I'll go through this one mutant at a time, each built on the running best. The target is the nitrous-oxide reductase accessory protein NosL from Bacteroidota, and the sequence shown may be a single domain of it. Nobody has measured any of this: the structures are computed, and every change in binding below is a prediction.

Target sequence: MFRHIFKTGYFLFISALFVLSSCSTKPQPIQFGVDNCDFCKMTISDQRYGAELVTKKGRIFKFDDIHCIKGFIENEQVKDEDIAGLWLVDFSNPQKLIPAKHSYLFFSEQLKSPMGSNIAAFENTQEKTKIQENYSGTEMKWDDYLAQHH

Starting binder sequence: MLEELIEFIEELIRMMLEMIEYLIRMYLRVLEGGEPGAMSEEEFRKRARNLTRVYFQMMRRRIRKFIRRIRRRLQ

Folding the sequences together gives this model.
Amino acid sequence: MFRHIFKTGYFLFISALFVLSSCSTKPQPIQFGVDNCDFCKMTISDQRYGAELVTKKGRIFKFDDIHCIKGFIENEQVKDEDIAGLWLVDFSNPQKLIPAKHSYLFFSEQLKSPMGSNIAAFENTQEKTKIQENYSGTEMKWDDYLAQHH
Amino acid sequence: MLEELIEFIEELIRMMLEMIEYLIRMYLRVLEGGEPGAMSEEEFRKRARNLTRVYFQMMRRRIRKFIRRIRRRLQ
């Protein structure tokens, strides 16, 4: 009797662990020097220009340049309806990922991004304004950047 | 039909010019030599090869889509 009750409790506990491992749509840290860009296939080595795409099923794609996440989306490597979130590394705080739609973008030829977009993303206008004191360039929002065609 | 073909050719040209712009930006970093943020010739060759490959893939997808659209109209 006791052995069956213990085994039943063990199975319920194990089953609960499987349920707790369900897919998450939150971004994860980019491992610089280790992770590869999912568009250009280069190792992600500059922390300041990174990006992530997270799918509704919890798949994470990582990028070394804001150009690369745009190109990944335009190349339709993931269906738009499957996208859960788009995230950009905060240039001023590279340990932080910010939602792309809430970011402030700044383009400057003086920025040296790995694949040549030369765009920095900022969580707030204060940090963007600081870089504008020394760098000439153009402000934009993520949606405007995505709509651009050259 | 002529207008659509012209617009399609213009789209491909824009994609090629965009690729060239990124290649130039990266190569200018090679010319900076040993300064912070400079790019080695080996790194440039790898990045340029990968960028070119991806742009050809994107252009091929656009060509296939255009051809399918035209075929549907000729049916």
């Amino acid at each position: 009797m006791f052995r069956h009750i213990f085994k039943t409790g063990y199975f319920l506990f194990i089953s609960a662990l499987f349920v707790l491992s369900s897919c998450s749509t939150k971004p994860q840290p980019i491992q610089f020097g280790v992770d590869n860009c999912d568009f250009c296939k280069m190792t992600i080595s500059d922390q300041r220009y990174g990006a992530e795409l997270v799918t509704k099923k919890g798949r994470i794609f990582k990028f070394d340049d804001i150009h690369c996440i745009k190109g990944f989306i335009e190349n339709e490597q993931v269906k738009d309806e499957d996208i859960a979130g788009l995230w950009l590394v905060d240039f001023s705080n590279p340990q932080k990922l910010i939602p792309a739609k809430h970011s402030y973008l700044f383009f400057s030829e003086q920025l040296k991004s790995p694949m040549g977009s030369n765009i920095a993303a900022f969580e707030n206008t204060q940090e963007k304004t600081k870089i504008q004191e020394n760098y000439s360039g153009t402000e934009m929002k993520w949606d405007d950047y995505l709509a651009q065609h050259h | 039909m002529l207008e659509e073909l012209i617009e399609f050719i213009e789209e491909l040209i824009r994609m090629m010019l965009e690729m060239i712009e990124y290649l130039i930006r990266m190569y200018l970093r090679v010319l900076e030599g040993g300064e912070p943020g400079a790019m080695s010739e080996e790194e440039f060759r790898k990045r340029a090869r990968n960028l070119t490959r991806v742009y050809f893939q994107m252009m091929r997808r656009r060509i296939r889509k255009f051809i399918r659209r035209i075929r549907r109209r000729l049916q």

The starting design is a 75-residue minibinder that lays two helices against the target. On helix 1, Tyr22 sits on the target's His67, Gly116 and Ser117, and Met26 rests on Met115. Arg25 forms a salt bridge with Glu109 and hydrogen-bonds to the backbone of Gly116. Further along, Arg29 and Glu32 both meet Lys112.

On helix 2, Arg47 lies over Met42, Pro114 and Met115 and pairs with Asp64. Val54 and Met58 cover Phe39, Tyr55 leans on His67, and Arg61 and Lys65 both face Glu76. So the site mixes a greasy patch (Phe39, Met42, Met115) with a scatter of charged target residues around it.

## Mutant 1: Glu18 to Asp, Glu21 to Asp

Both swaps were on helix 1 and kept the negative charge while shortening the side chain by one carbon. Neither glutamate had a steady contact with the target.

The predicted outcome of the two swaps was a gain in binding to the target, so both were carried forward. Asp18 now hydrogen-bonded to the target's His150 and packed against it, and the binder's Met15 joined in on the same histidine. Asp21 still touched nothing, and Asn50 lost its packing on Cys40. The new polar contact at His150 is a plausible reason for the gain, though the two swaps were never separated.

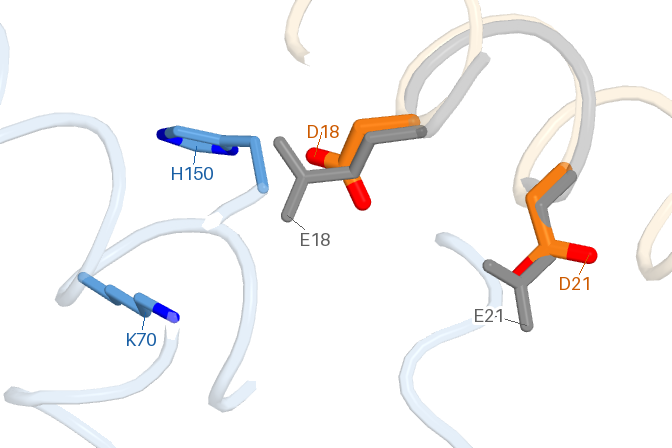
Close-up of Glu18 to Asp and Glu21 to Asp, with the old side chains in gray, the new ones in orange and the target's Lys70 and His150 in blue. Here and below, any dashes link polar atoms that lie close in one sampled model; the discussion ignores those that don't recur across predictions.

## Mutant 2: Arg25 to Tyr, Arg62 to Tyr

Arg25 packed on the target's Phe107 and Gly116, held the salt bridge with Glu109 and hydrogen-bonded to the backbone of Gly116. Arg62, on helix 2, hydrogen-bonded to the backbone of Glu74. Both became tyrosine.

The predicted affinity of this double variant, set against the running best, came out far behind, and the swaps were dropped. The computed complex had no trustworthy placement, so there are no new contacts to read. Tyrosine is aromatic but uncharged, so it can't replace the salt bridge to Glu109. That probably hurt, but the share owed to each swap is unknown.

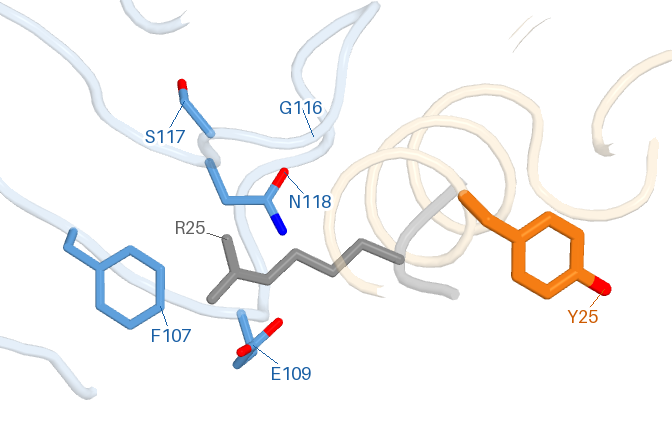
Close-up of Arg25 to Tyr, laid onto the earlier design's pose, with the target's Phe107, Glu109, Gly116, Ser117 and Asn118.

## Mutant 3: Arg47 to Leu

Arg47 sits on helix 2, where it did two jobs: its chain lay over the target's Met42, Pro114 and Met115, and its charge paired with Asp64. Leucine is greasy and could in principle do only the first.

Once Arg47 to Leu was introduced, the interaction between binder and target was predicted to weaken greatly. The running best stayed as it was. No reliable pose came out, so Leu47's own contacts can't be described. The likely reason is the lost positive charge opposite Asp64.

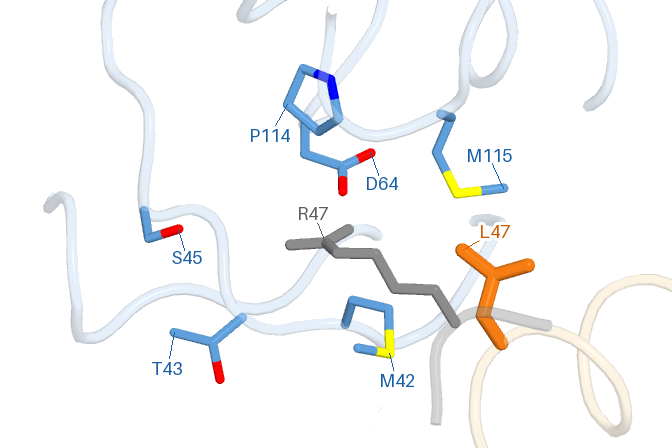
Close-up of Arg47 to Leu, with the target's Met42, Thr43, Ser45, Asp64, Pro114 and Met115.

## Mutant 4: Met26 to Lys

Met26, on helix 1, packed on the target's Met115, one greasy side chain against another. The swap put a positively charged lysine there.

The predicted outcome of Met26 to Lys was a large loss of binding to the target, and it was not kept. Again the computed structure didn't settle, so Lys26 has no contacts to report. A charged group is a poor match for a methionine surface, and that is the simplest inference here.

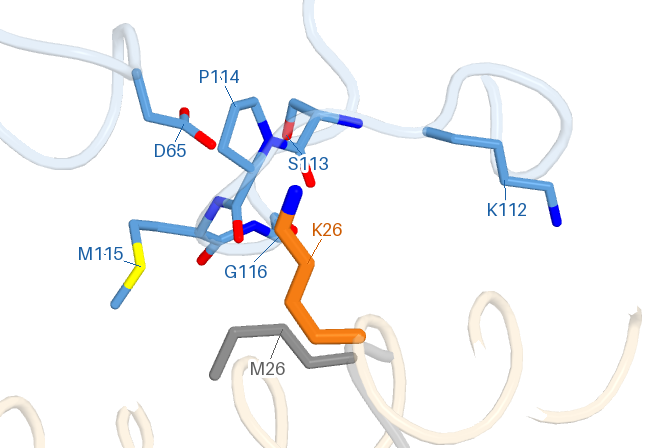
Close-up of Met26 to Lys, laid onto the earlier design's pose, with the target's Asp65, Lys112, Ser113, Pro114, Met115 and Gly116.

## Mutant 5: Arg47 to Phe

This was the same position as in mutant 3, with the same starting contacts: packing on Met42, Pro114 and Met115, and the salt bridge to Asp64. This time the replacement was large and aromatic.

The predicted affinity of the Phe47 variant, set against the running best, came out far behind. The swap was discarded. As with leucine, there was no dependable pose to inspect. Leucine and phenylalanine differ in size and shape but both lack a charge, which again points to the pairing with Asp64 as the thing being missed.

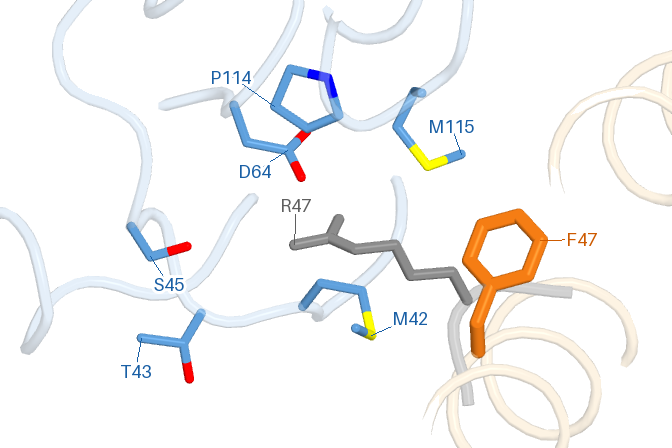
Close-up of Arg47 to Phe, with the target's Met42, Thr43, Ser45, Asp64, Pro114 and Met115.

## Mutant 6: Arg25 to Met, Arg61 to Leu

Arg25 had the same contacts as before, including the salt bridge to Glu109. Arg61, on helix 2, paired with the target's Glu76 and hydrogen-bonded to the backbone of Asn75. Both arginines gave way to greasy residues.

With both swaps in place, the interaction between binder and target was predicted to weaken greatly, so neither went forward. The new side chains had no position worth trusting. Two positive charges facing target acids were removed at once, which probably explains the drop, but this mutant can't say which mattered more.

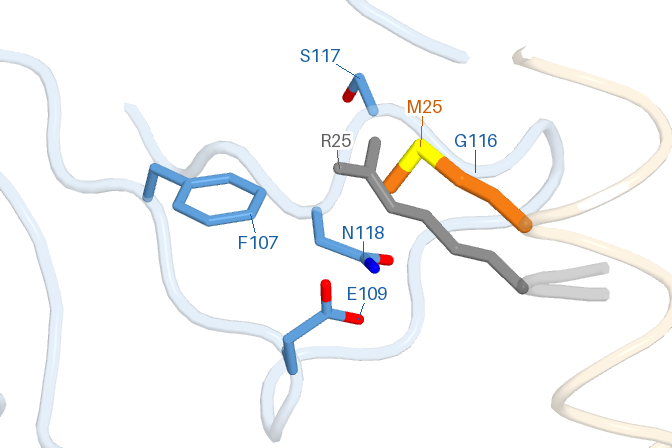
Close-up of Arg25 to Met, with the target's Phe107, Glu109, Gly116, Ser117 and Asn118.

## Mutant 7: Arg14 to Ala, Asp18 to Tyr

Both positions are on helix 1, near the target's His150. Arg14 packed on that histidine, while Asp18 packed on it and hydrogen-bonded to it.

The predicted outcome of the pair was a loss of binding to the target, a plain one rather than a collapse, and the running best was unchanged. Ala14 reached nothing. Tyr18 packed on His149 and His150 and hydrogen-bonded to the backbone of His149. So position 18 touched more of the target and the mutant still fell behind. The missing Arg14 contact may be part of it, but the contacts don't settle the matter.

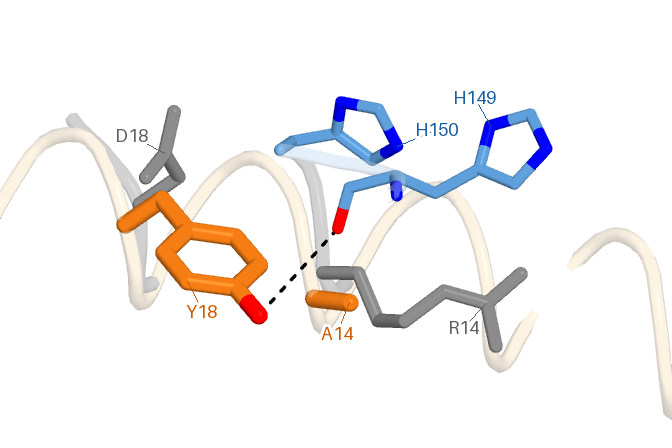
Close-up of Asp18 to Tyr and Arg14 to Ala, with the target's His149 and His150.

## Mutant 8: Tyr22 to Phe, Arg61 to Ala

Tyr22 packed on the target's His67, Gly116 and Ser117. The swap to phenylalanine removes only its hydroxyl. Arg61 had its salt bridge to Glu76 and its hydrogen bond to the backbone of Asn75, and alanine cuts that side chain down to a stub.

The predicted affinity of this variant, set against the running best, came out far behind, so both swaps were dropped. Phe22 kept all three packing contacts. Ala61 made only a glancing contact with Asn75, and Asn50 picked up packing on Cys40. The visible damage is at position 61, where the charge facing Glu76 was gone, but the swaps weren't tested apart.

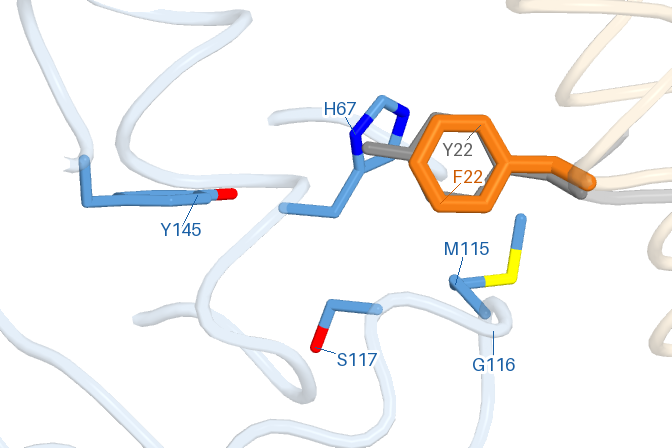
Close-up of Tyr22 to Phe, with the target's His67, Met115, Gly116, Ser117 and Tyr145.

## Mutant 9: Met26 to Val, Lys65 to Phe

Met26 packed on the target's Met115, and Lys65, on helix 2, formed a salt bridge with Glu76. Valine is a shorter greasy residue, while phenylalanine trades the charge for a ring.

With these two swaps introduced, the interaction between binder and target was predicted to weaken, and the running best stood. Val26 still packed on Met115. Phe65 only grazed Glu76. Elsewhere, Glu32 gained packing on Lys112, Tyr55 lost its hydrogen bond to His67, and Arg61 lost its hydrogen bond to the backbone of Asn75. The lost salt bridge at 65 is a reasonable suspect, no more than that.

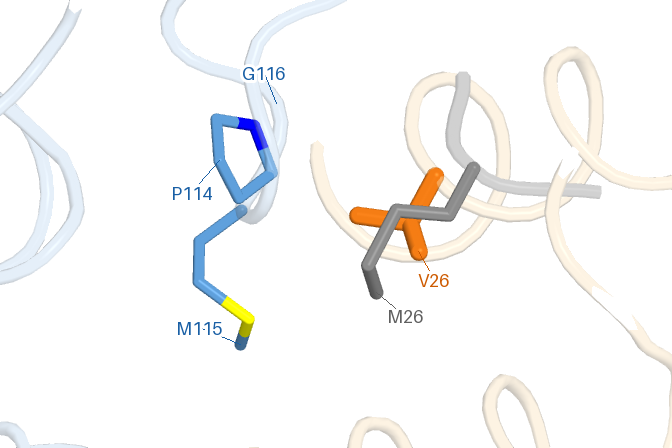
Close-up of Met26 to Val, with the target's Pro114, Met115 and Gly116.

## Mutant 10: Leu28 to Arg, Val54 to Ala

Leu28, on helix 1, had no steady contact with the target. Val54, on helix 2, packed on Phe39. One swap added a long charged side chain and the other trimmed a greasy one.

The predicted outcome of the pair was a gain in binding to the target, and both swaps were carried forward. Arg28 came lightly up against Glu109, Ala54 still packed on Phe39, and Asn50 gained packing on Met42. A positive charge near Glu109 is the likeliest help, though Ala54 may have contributed too.

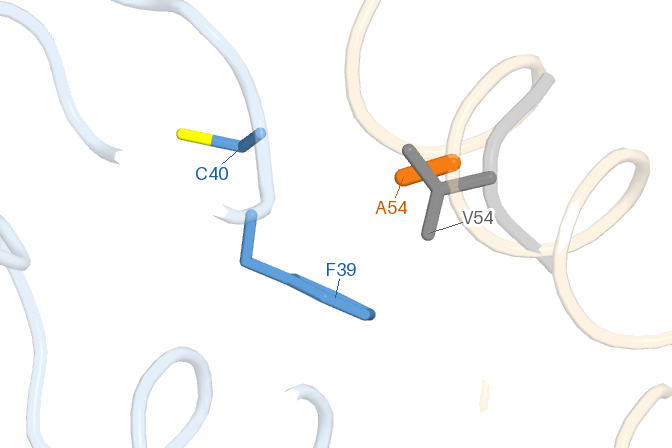
Close-up of Val54 to Ala, with the target's Phe39 and Cys40.

## Mutant 11: Asp18 to Glu

This swap put glutamate back at position 18, now alongside Asp21, Arg28 and Ala54. Asp18 had been hydrogen-bonding to the target's His150.

The predicted affinity of the Glu18 variant, set against the running best, came out ahead, so it became the new running best. Glu18 made the same hydrogen bond to His150. Meanwhile Leu51 lost its packing on His67, and Tyr55 lost both its packing on and its hydrogen bond to that residue. On paper that is a net loss of contacts, so they don't explain the gain.

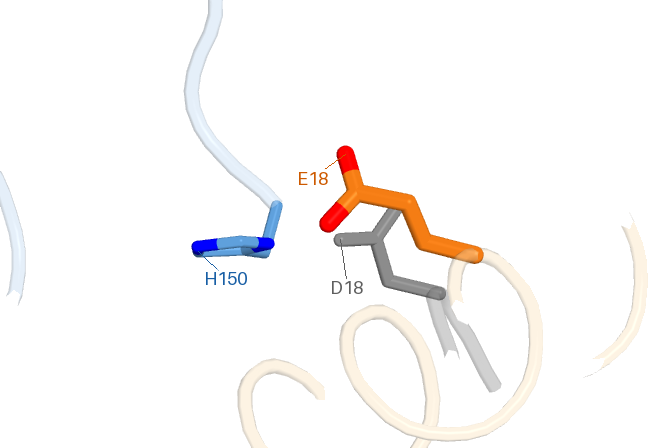
Close-up of Asp18 to Glu, with the target's His150.

## Mutant 12: Arg14 to Leu, Arg62 to Met

By now Arg14 packed on His150 and hydrogen-bonded to its backbone. Arg62 only brushed the target's Glu74 and His150. Both were swapped for greasy residues.

With the pair introduced, the interaction between binder and target was predicted to weaken greatly. Neither swap was kept. Leu14 and Met62 had no steady contact at all, and Arg25 lost its packing on Glu109, although Tyr55 regained its packing on and hydrogen bond to His67. Leucine's side chain can't hydrogen-bond, so losing Arg14's grip on His150 is a fair guess at the cause.

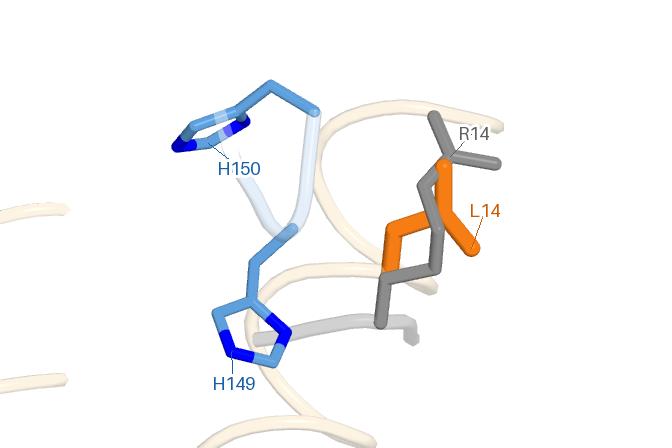
Close-up of Arg14 to Leu, with the target's His149 and His150.

## Mutant 13: Arg14 to Tyr, Met58 to Gln

Arg14 had the same packing and backbone hydrogen bond at His150. Met58, on helix 2, packed on the target's Phe39 and Asn75. Glutamine is about as long as methionine but polar.

The predicted outcome of the two swaps was a large loss of binding to the target, and they were dropped. Tyr14 found no steady contact, and Gln58 kept Asn75 but let go of Phe39. Tyr22 gained a hydrogen bond to His67, while Met15 came off His150, Arg25 off Glu109 and Asn50 off Met42. Both swaps lost contacts, so the blame can't be split.

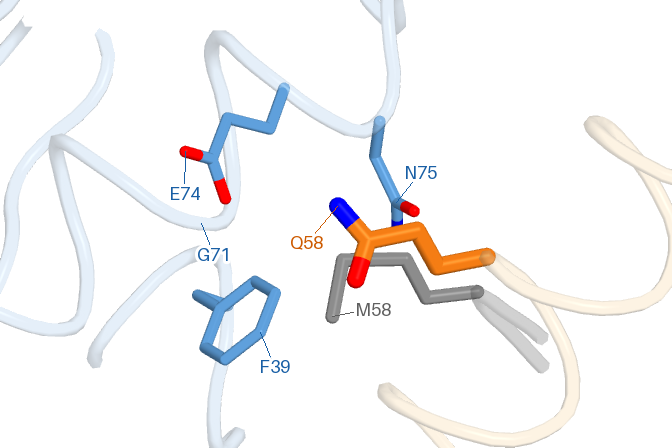
Close-up of Met58 to Gln, with the target's Phe39, Gly71, Glu74 and Asn75.

## Mutant 14: Leu51 to Phe, Met58 to Gln

Leu51, on helix 2, packed on the target's Met115, and Met58 again covered Phe39 and Asn75. Here the leucine became a bulkier aromatic, and Met58 became glutamine once more.

The predicted affinity of this variant, set against the running best, came out far behind, and the running best held. The whole binder shifted on the target. Phe51 moved to Phe39 and Cys40, and Gln58 only skimmed Asn75, Glu76 and Gln77. Tyr22 gained packing on Phe39 and hydrogen bonds to His67, while Arg14 and Met15 lost His150. The extra bulk at 51 may have forced the shift, but the glutamine was there too.

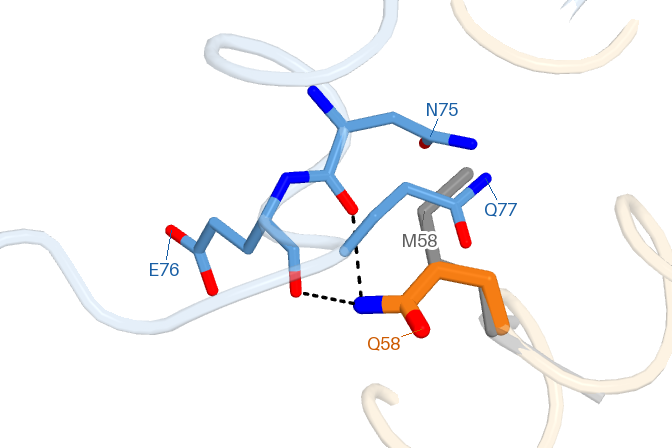
Close-up of Met58 to Gln, with the old binder laid onto the new pose and the target's Asn75, Glu76 and Gln77.

## Mutant 15: Arg25 to Lys

Arg25 now packed on the target's Phe107, Glu109, Gly116 and Asn118, along with its salt bridge to Glu109 and its hydrogen bond to the backbone of Gly116. Lysine keeps the positive charge, which makes this a fine-grained test.

Once Arg25 to Lys was introduced, the interaction between binder and target was predicted to weaken greatly, and the arginine stayed. Lys25 packed only on Gly116. Arg29 lost its hydrogen bond to the backbone of Lys112, and Glu18 ended up near Glu74, a like charge. Tyr55 did regain His67. Arginine's head group is larger and can make more hydrogen bonds than lysine's, so charge alone was probably not enough here.

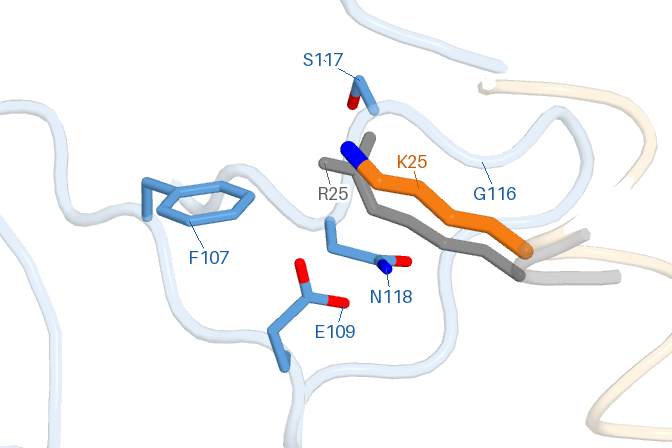
Close-up of Arg25 to Lys, with the target's Phe107, Glu109, Gly116, Ser117 and Asn118.

## Mutant 16: Tyr55 to Asp

Tyr55, in the middle of helix 2, packed on the target's Phe39 in the running best. The swap replaced a large aromatic ring with a small, negatively charged side chain.

The predicted outcome of Tyr55 to Asp was a large loss of binding to the target, so it was not carried forward. The computed complex gave no believable pose. An acid offers little to an aromatic neighbor like Phe39, and that is the likely problem.

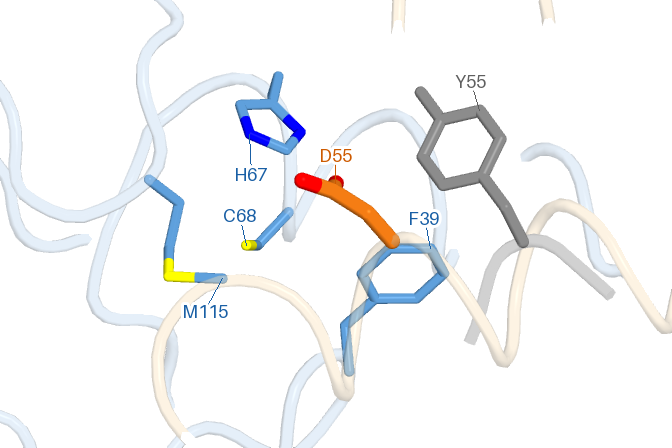
Close-up of Tyr55 to Asp, laid onto the earlier design's pose, with the target's Phe39, His67, Cys68 and Met115.

## Mutant 17: Arg14 to Tyr, Met26 to Val

Arg14 packed on His150 and hydrogen-bonded to its backbone, and Met26 packed on Met115. Each swap had been seen before, but with a different partner.

The predicted affinity of this variant, set against the running best, came out far behind, and both swaps were rejected. Tyr14 still packed on His150 but without the hydrogen bond, and Val26 still packed on Met115. Glu18 gained packing on His150, Glu32 on Lys112 and Asn50 on Cys40. Against that, Arg25 lost packing on Glu109, Arg29 its hydrogen bond to the backbone of Lys112, and Asn50 its packing on Met42. The missing hydrogen bond at 14 may matter, but the contacts don't account for so large a drop.

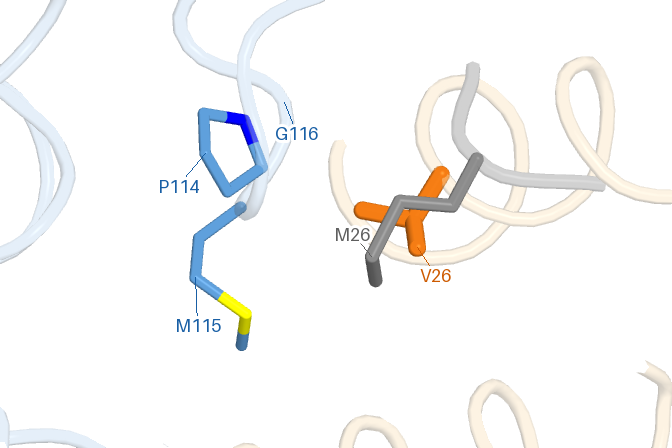
Close-up of Met26 to Val, with the target's Pro114, Met115 and Gly116.

## Where it ended up

The overall best was mutant 11, predicted to bind far better than the starting design. It differs from the start by Asp21, Arg28 and Ala54, with position 18 back at glutamate.

Final binder sequence: MLEELIEFIEELIRMMLEMIDYLIRMYRRVLEGGEPGAMSEEEFRKRARNLTRAYFQMMRRRIRKFIRRIRRRLQ

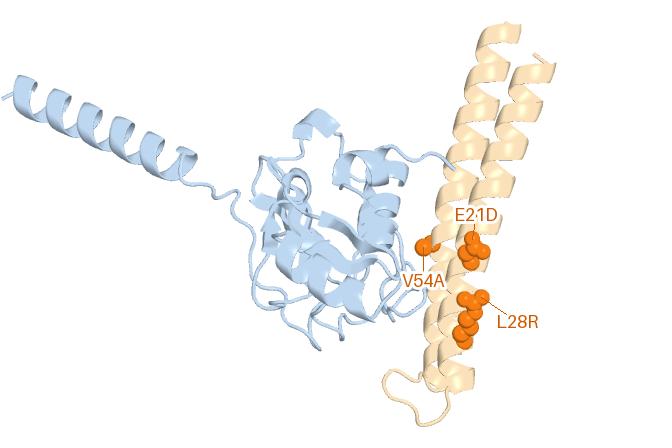
The whole final complex, with the target in pale blue, the binder in pale orange and the side chains that differ from the start as orange spheres.

## What this target wants from a binder

The predictions favor arginine at two positions above all. At 25 it serves Glu109 and the Gly116 backbone, and even lysine fell far behind. At 47 it covers Met42, Pro114 and Met115 while pairing with Asp64, and neither leucine nor phenylalanine could stand in.

They also favor greasy or aromatic side chains facing the target's greasy patch. Keep methionine at 26 against Met115: lysine did badly alone, and valine trailed in both pairs that carried it. Keep tyrosine at 55 near Phe39 and His67, bearing in mind that aspartate was the only alternative tried. Methionine at 58 looks better than glutamine, and leucine at 51 better than phenylalanine, but those swaps only came in pairs.

Around the rim, the predictions favor charges opposite to the target's. Arg61 and Lys65 near Glu76, and Arg28 near Glu109, fit that pattern, though all were tested only in pairs. Near His150, keep Arg14, since alanine, leucine and tyrosine all trailed in combination, and put an acid at 18, with glutamate ahead of aspartate in the later background.

What to avoid is removing a positive charge that faces Glu109, Asp64 or Glu76, or placing a charge against Met115 or Phe39. And don't judge a swap by counting contacts: Tyr18 came with more and fell behind, while Glu18 came with fewer and moved ahead.